# Fitting an antibody to a basic patch on an antidote protein

How do you grip a surface rich in arginine and lysine? These side chains are flexible and positively charged at the tip, yet their stems are hydrocarbon, so a partner faces two kinds of chemistry at once. That is the problem posed by our site on the plasmid maintenance system antidote protein from Bacillota.

Here is the target: MKNDISDFGKEIKIRLIQLNMTQRALAKKIGVSENYLTDIVNGRRSGIKYRAAITSVLYKENIEDRIRIV

And here is the starting antibody Fv: VH: EVKLQESGGGLVQPGGSMKLSCVASGFNITNSFLSWVRQSPEKGLEWVAEILNEKPSYATHYAESVKGKFIISRDDSKSRLYLQMNSLRAEDTGIYYCVLDDPELQVMSYWGQGTSVTVSS VL: DIQLTQSPAFMAASPGEKVTITCSVSSSVSSMEIHWYQQKSETSPKPWIYGASNLASGVPVRFSGSGSGTSYSLTISSMEAEDAATYYCQQDDDYPFTFGGGTKLEIK

Predicted starting complex, target first:
Amino acid sequence: MKNDISDFGKEIKIRLIQLNMTQRALAKKIGVSENYLTDIVNGRRSGIKYRAAITSVLYKENIEDRIRIV
Amino acid sequence: EVKLQESGGGLVQPGGSMKLSCVASGFNITNSFLSWVRQSPEKGLEWVAEILNEKPSYATHYAESVKGKFIISRDDSKSRLYLQMNSLRAEDTGIYYCVLDDPELQVMSYWGQGTSVTVSS
Amino acid sequence: DIQLTQSPAFMAASPGEKVTITCSVSSSVSSMEIHWYQQKSETSPKPWIYGASNLASGVPVRFSGSGSGTSYSLTISSMEAEDAATYYCQQDDDYPFTFGGGTKLEIK
């Protein structure tokens, strides 16, 4: 059960594609190892400490990118 | 070598306040989540509070028994963790440990020696 | 809240005996979020087993951990005098993080 991609893990993967962002880049933005983030995505860890930060990155407009485009 | 040293414990009357401090050496605490865990004969080990680091959000979390009474904070430039304890009661008596998570494993890997807090009239 | 119930609360074992300590969890948790700590008299807890089955650095190979869901255990294949301590399980699957009540293990 915990080895299946969780609903939260599916959400992360879909949103990364929409943002053209790698899982490695997400891990760097939230300050977690890439392996730990993979465990969250695959449901091996709950990821409770990181859920708010992950949601913020995936659904927050990137002001730095907007400034650079302009 | 990671070392954690708590201070600030002692005897306090019910309703009183106390601030615990923890200094870390041999490690850059900016990479880690920090916690306080207390221990008493009656309740054993009890997680008290956690403060995350900058890169998720510096979010804080508290045990229900201390929410609204205790304030966890950190000063990364001084390698320090704090616990402000207010409205203390007898059930807050115990040994308070400073705890540093391993940043890769996210497990309570490094514990200080503890500081004793006694709430008694 | 996720409650952890350890059994037994106290046990004594002779040198060379196999020891098993259990941790029962009130709801299913990820095994990567179950950890064990050893605490000796007058000292702070030390990480001992993390993620149910991974030995912390310096832990003798006679120790092992296993389990999933709601049932976890710590096993010592052959008891030694230095293993006398109190052992705690802990979960960080969900807030608030919680500990078991401990198992005090003595040498006969």

All the structures and binding effects here come from calculation, not experiment. Antibody residues carry H: or L: for the heavy or light chain, and target residues have no prefix. Numbering runs sequentially along each chain, not by an antibody scheme.

At the outset, Lys49 forms salt bridges with H:Glu50 and H:Asp101, and Arg45 pairs with L:Glu33. Each variant is built on, and compared with, the current lead, which for now is this starting design.

## CDR-L3 and CDR-H2

We begin with L:D94L, which is predicted to be severely damaging. L:Asp94 only grazes Ile48, yet with leucine there the antibody has no reliably modelled position on the target. So light a contact does not explain so large an effect.

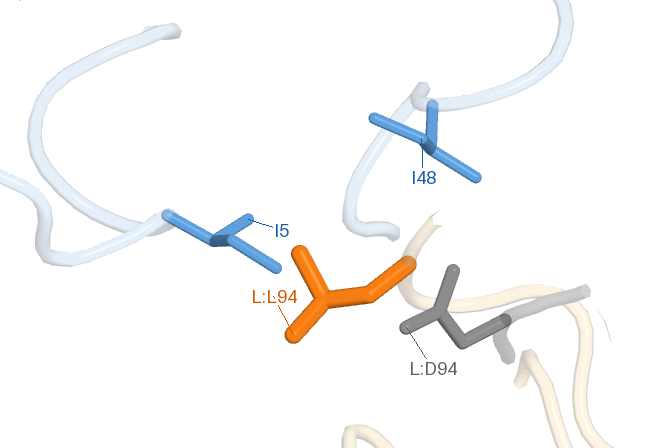
L:D94L near Ile5 and Ile48, with the old side chain in gray, the new one in orange and target residues in blue. The close-ups each come from a single predicted structure, whose polar contacts are dashed; a bond that most other predictions lack is treated as absent in the text.

Pair H:K55F with L:F97Y, and the predicted effect is damaging. In the current lead, H:Lys55 rests against Gly31 and L:Phe97 against Lys49. The variant's placement is uncertain, and we cannot divide the blame between the mutations.

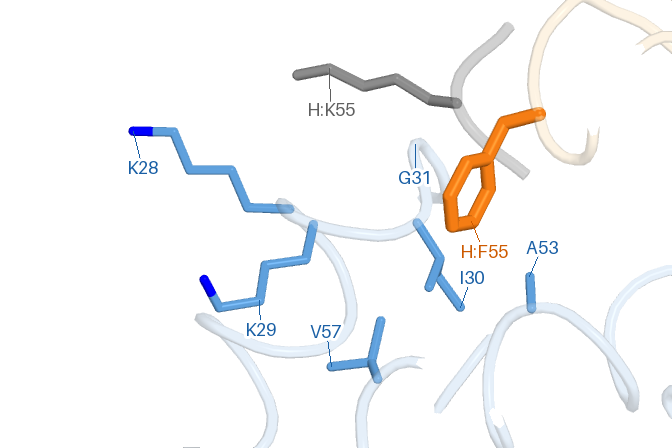
H:K55F beside the target stretch from Lys28 to Gly31.

H:P56K together with L:D94L is predicted to be very damaging. This replaces a proline lying against Tyr50 as well as the aspartate near Ile48, and no trustworthy complex emerges. Since L:D94L does great harm alone, we learn little about the proline.

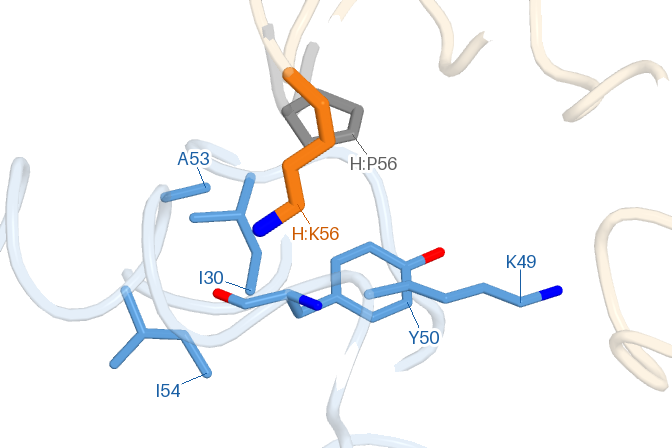
H:P56K near Lys49, Tyr50 and Ala53, with the variant laid onto the earlier design's pose.

What about H:K55T alone? It is predicted to be damaging. We give up the lysine that meets Gly31, and the modelled arrangement becomes unreliable. Perhaps a short, branched threonine cannot reach across in the same way.

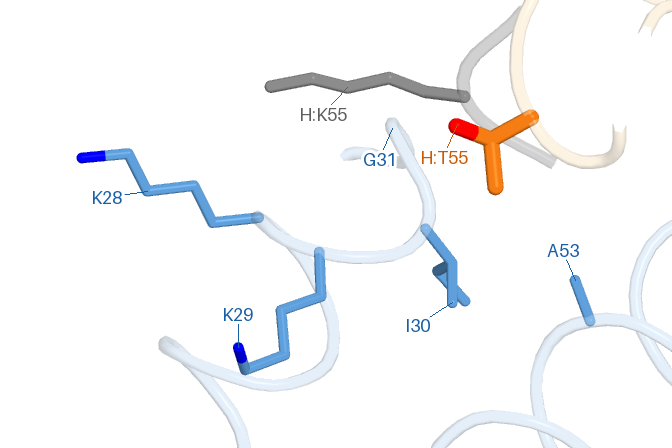
H:K55T near Lys29, Ile30 and Gly31, with the variant superimposed on the earlier design's pose.

## Around Arg45 and Ser46

In CDR-L1, L:S30F with L:E33D is predicted to be advantageous. Where the serine meets only Arg45, L:Phe30 spreads over Lys2, Ile5 and the loop from Gly43 to Ser46. The shorter L:Asp33 keeps the Arg45 salt bridge and the hydrogen bond to the Ser46 backbone, and adds one to that serine's side chain.

Nearby, Arg45 gains a salt bridge with L:Asp92 and a hydrogen bond with the H:Gln106 backbone, while L:Met32 and Arg44 bond backbone to backbone. A broad ring and a shorter acid plausibly let the loop seat more closely, though neither can take sole credit. This variant becomes the current lead.

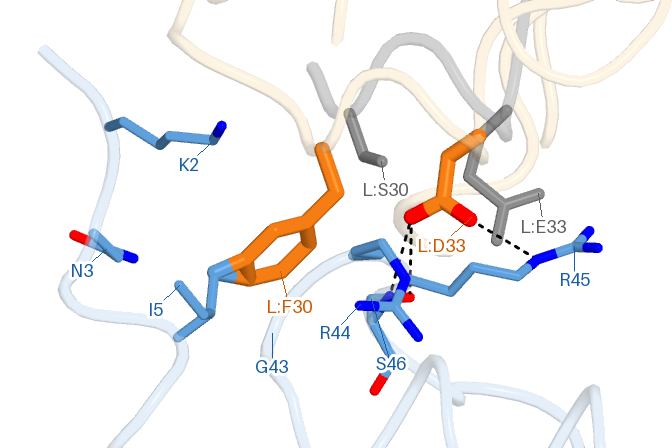
L:S30F and L:E33D with Lys2, Ile5 and the loop from Gly43 to Ser46.

For L:D93R plus L:D94E, the prediction is strongly damaging. L:Arg93 keeps its backbone hydrogen bond to Ser46 and now leans on that residue, while L:Glu94 still just brushes Ile48. However, L:Asp33 loses its Arg45 salt bridge and L:Phe30 leaves Lys2. A positive charge in place of an acid may unsettle this basic neighborhood.

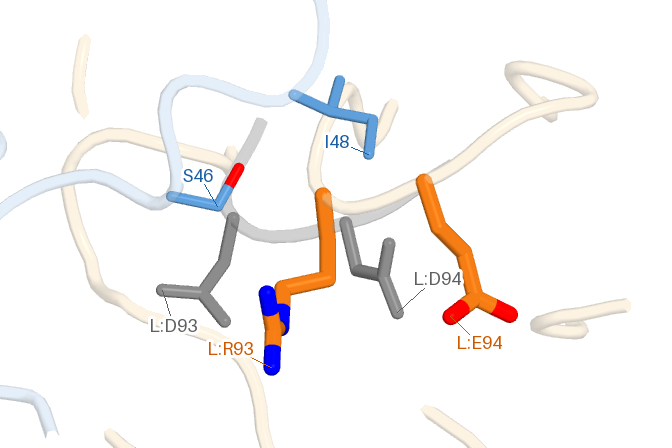
L:D93R and L:D94E beside Ser46 and Ile48.

## CDR-H3 and the interface acids

H:Q106I is predicted to be tolerated, with no clear gain or loss. Isoleucine gives up the glutamine's packing and hydrogen bond with Tyr50, but stays against Tyr36, picks up Lys49 and keeps the backbone bond to Arg45. The exchange seems about even, and the current lead retains glutamine.

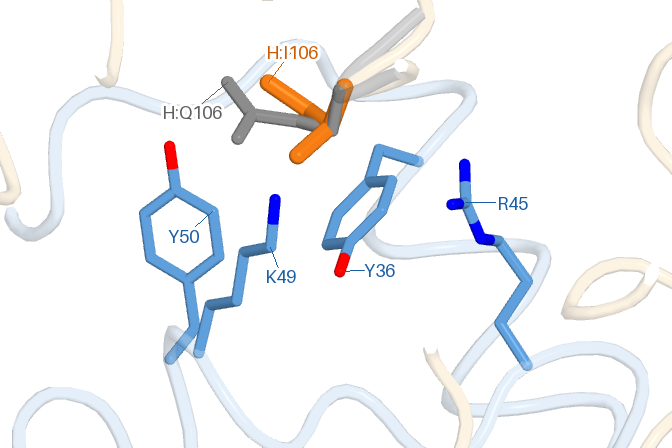
H:Q106I among Tyr36, Arg45, Lys49 and Tyr50.

Combining H:E50Q with H:Q106F is predicted to be highly damaging. One mutation removes a charge that pairs with Lys49, and the other puts a rigid ring where glutamine meets Tyr36 and Tyr50. Either could matter, and we have no dependable structure to tell us which.

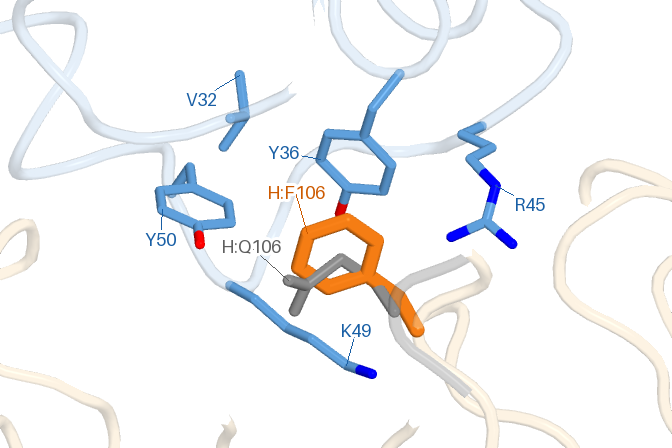
H:Q106F with Tyr36, Arg45, Lys49 and Tyr50.

Now take L:D92N, a mutation predicted to be damaging. Asparagine is about the size of aspartate but neutral, so the Arg45 salt bridge goes, leaving faint contact with Ser46 and Ile48. Arg45 also loses its bridge to L:Asp33 and its bond to the H:Gln106 backbone, and new packing between H:Leu52 and Lys49 does not compensate. The charge appears to organize the network around this arginine.

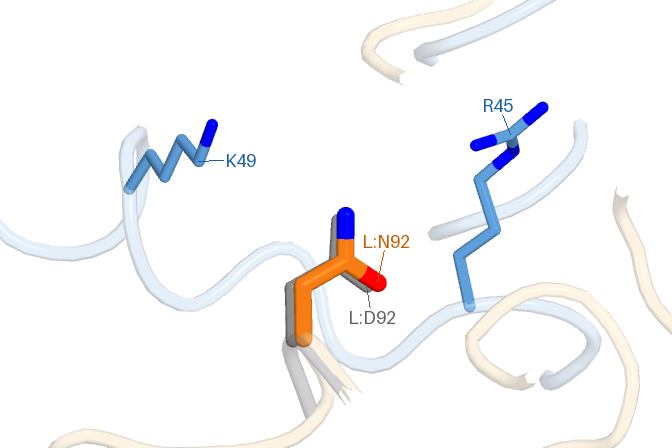
L:D92N with Arg45 and Lys49.

When L:D92N comes with L:D94S, the predicted result is severely damaging. We remove both the acid paired with Arg45 and the acid near Ile48, and the antibody can no longer be placed with confidence. Losing negative charge opposite a basic surface is a plausible cause.

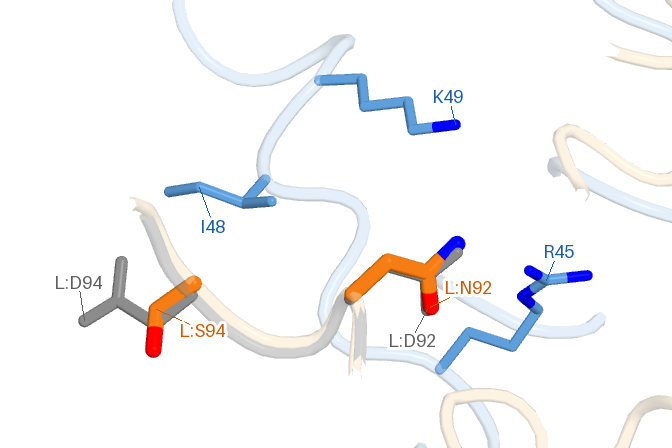
L:D92N and L:D94S near Arg45, Ile48 and Lys49, with the variant laid onto the earlier design's pose.

H:V107I with L:D93N is predicted to be tolerated, leaving things much as they are. The valine has no steady contact, and isoleucine scarcely reaches Arg45. L:Asn93 preserves the backbone bond to Ser46, although L:Phe30 slips off Lys2. The charge of L:Asp93 looks dispensable, but neither mutation is carried forward.

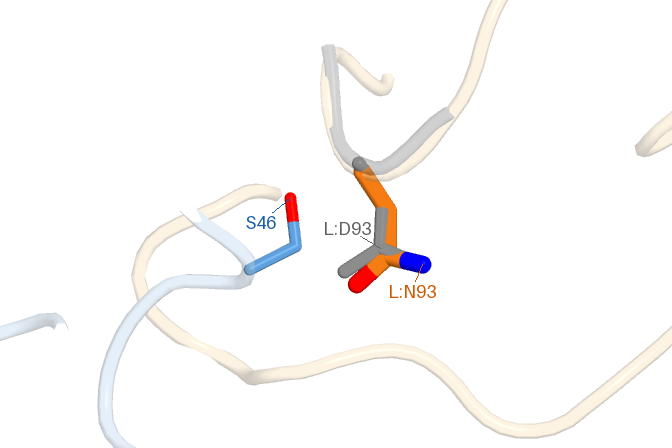
L:D93N next to Ser46.

## CDR-L1 and the wider rim

The pair L:S28L and L:D94L is predicted to be damaging. L:Leu28 settles against Met1 and Lys2, where serine hardly touches Lys2, and L:Leu94 skims Ile48 just as aspartate does. These contacts don't explain the loss, though the earlier result for L:D94L makes it the likelier cause.

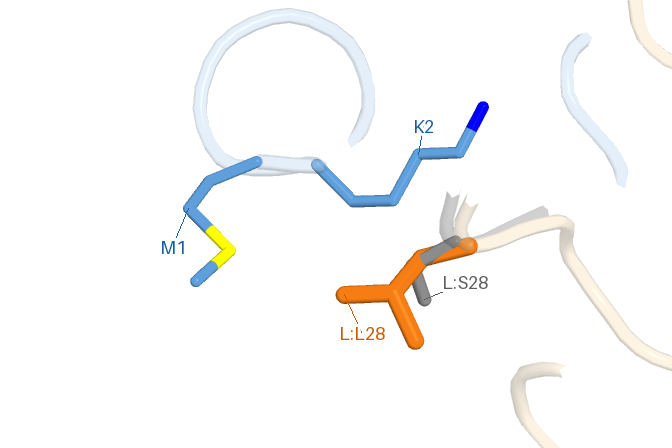
L:S28L beside Met1 and Lys2.

Make L:F30L and L:M32V together, and the prediction is very damaging. In the current lead, the phenylalanine covers the Gly43 to Ser46 loop, and the methionine lies along Arg44 and Arg45. Shorter, branched side chains may leave that surface poorly covered, but the variant's geometry is too uncertain to confirm it.

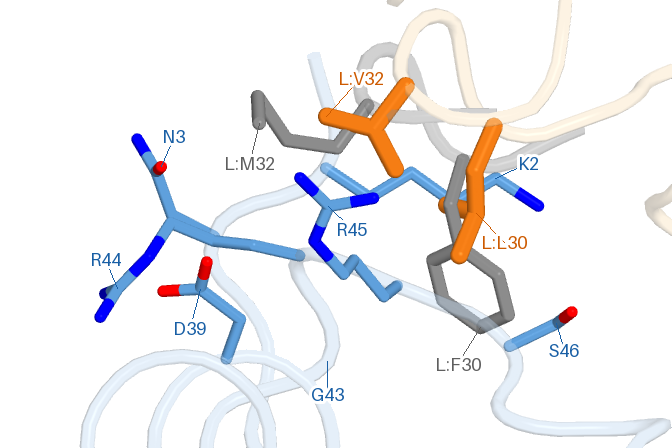
L:F30L and L:M32V with Lys2, Asp39 and the loop from Gly43 to Ser46.

H:E104D alongside L:D92S is predicted to be damaging. H:Asp104 lacks the glutamate's backbone hydrogen bond to Ser33 and makes only glancing contacts, as does L:Ser92, which cannot form the Arg45 salt bridge. That arginine also loses its L:Asp33 bridge and H:Gln106 backbone bond, just as with L:D92N, which suggests the missing acid contributes.

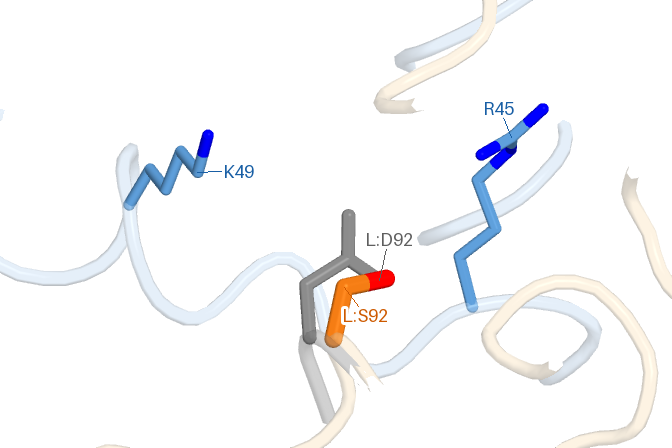
L:D92S with Arg45 and Lys49.

The charge reversal H:K55E is predicted to be strongly damaging. Contact moves from Gly31 to Lys29, and although the L:Met32 backbone gains a bond to Arg45, H:Glu50 loses its salt bridge with Lys49. An extra acid sounds sensible against a basic target, but here it may shift the antibody at the expense of a central pairing.

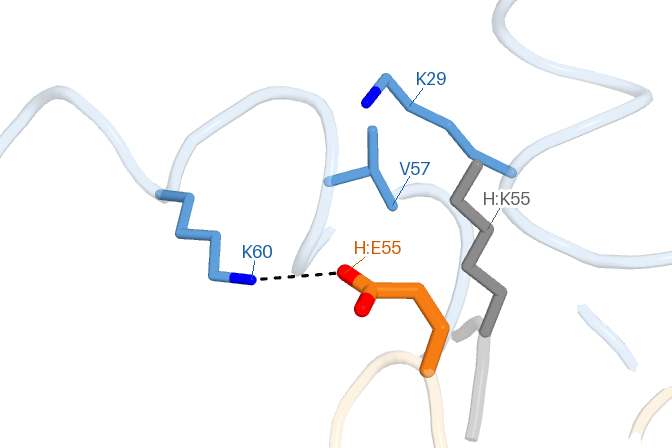
H:K55E with Lys29, Val57 and Lys60, with the old binder laid onto the new pose.

## Ile5 and the neighboring loop

L:D93Y is predicted to be advantageous. Tyrosine keeps the backbone hydrogen bond to Ser46 and adds packing against Ile5 and Ser46. L:Asp94 now meets Ile5 too, while L:Phe30 lets go of Lys2. The benefit probably comes from trading a charge with no salt bridge for a ring that covers a hydrophobic side chain. We carry this forward as the current lead.

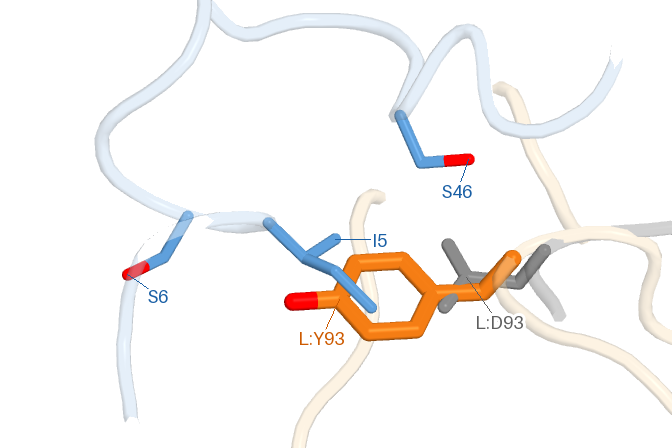
L:D93Y beside Ile5, Ser6 and Ser46.

With L:M32Q and L:F97Y, the predicted effect is advantageous. Glutamine, unbranched like methionine, still lies along Arg44 and Arg45, and its backbone bonds to Arg45 instead of Arg44. L:Tyr97 only brushes Ile48 and Lys49, where phenylalanine packs against them. Lys49 loses packing with H:Glu50 but gains a hydrogen bond with H:Gln106. The new polar contacts may outweigh the losses, though we cannot credit either mutation alone. Both join the current lead.

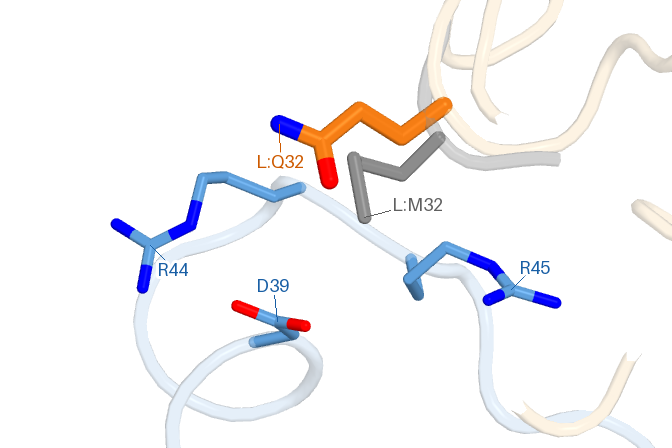
L:M32Q with Asp39, Arg44 and Arg45.

H:L105R with L:F30M is predicted to be severely damaging. Locally little changes: H:Arg105 keeps the backbone bond to Arg45, and L:Met30 touches the same residues as the ring, Ser6 and Gly43 through Ser46. Elsewhere, hydrogen bonds disappear between H:Lys55 and the Lys28 backbone and between H:Gln106 and Lys49. The added positive charge or the more flexible methionine could be responsible.

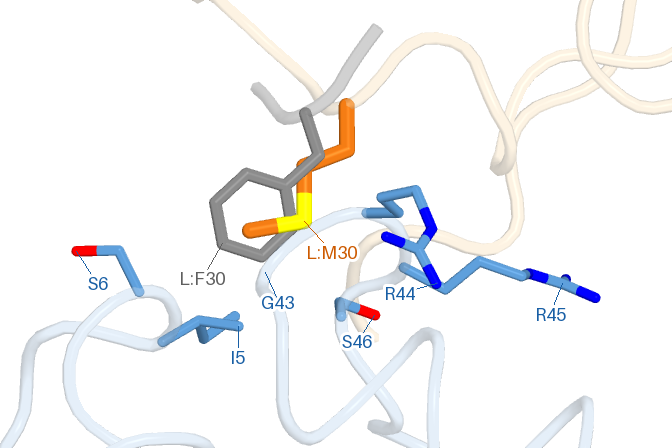
L:F30M with Ile5, Ser6 and the loop from Gly43 to Ser46.

## The whole interface

The best design overall carries L:S30F, L:M32Q, L:E33D, L:D93Y and L:F97Y, with the heavy chain unchanged. It is predicted to be a large improvement on the start, and its interface is modelled with confidence.

Here is its sequence: VH: EVKLQESGGGLVQPGGSMKLSCVASGFNITNSFLSWVRQSPEKGLEWVAEILNEKPSYATHYAESVKGKFIISRDDSKSRLYLQMNSLRAEDTGIYYCVLDDPELQVMSYWGQGTSVTVSS VL: DIQLTQSPAFMAASPGEKVTITCSVSSSVFSQDIHWYQQKSETSPKPWIYGASNLASGVPVRFSGSGSGTSYSLTISSMEAEDAATYYCQQDYDYPYTFGGGTKLEIK

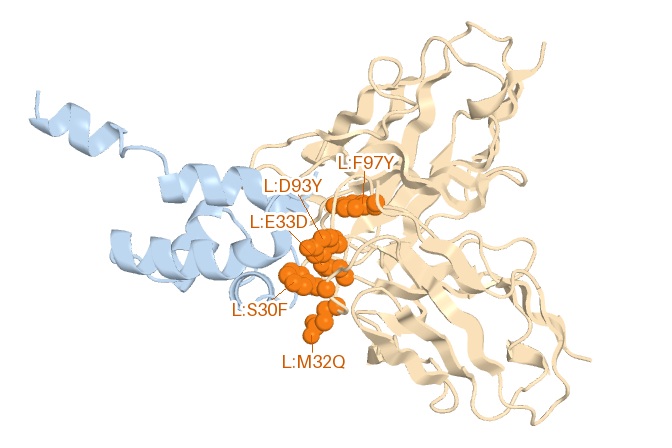
The whole final complex, with the target in pale blue, the binder in pale orange and side chains that differ from the start as orange spheres.

So what does this target want? The predictions favor well-placed acids: L:Asp33 and L:Asp92 at Arg45, and H:Glu50 and H:Asp101 at Lys49. Around them they favor aromatic cover, with L:Phe30 over the Gly43 to Ser46 loop and L:Tyr93 against Ile5. H:Phe33 and L:Tyr95, never varied, flank Lys49.

The favored design also has a long, unbranched L:Gln32 along Arg44 and Arg45, and keeps H:Lys55 against Lys28 through Gly31. H:Gln106 bonds to Arg45 through its backbone and can give way to isoleucine. L:Asp94 is best left alone, despite its modest contacts.

The predictions argue against neutralizing the salt-bridging acids or reversing the charge of H:Lys55. They also disfavor new positive charges and replacing the L:Phe30 ring, although that evidence comes only from paired mutations.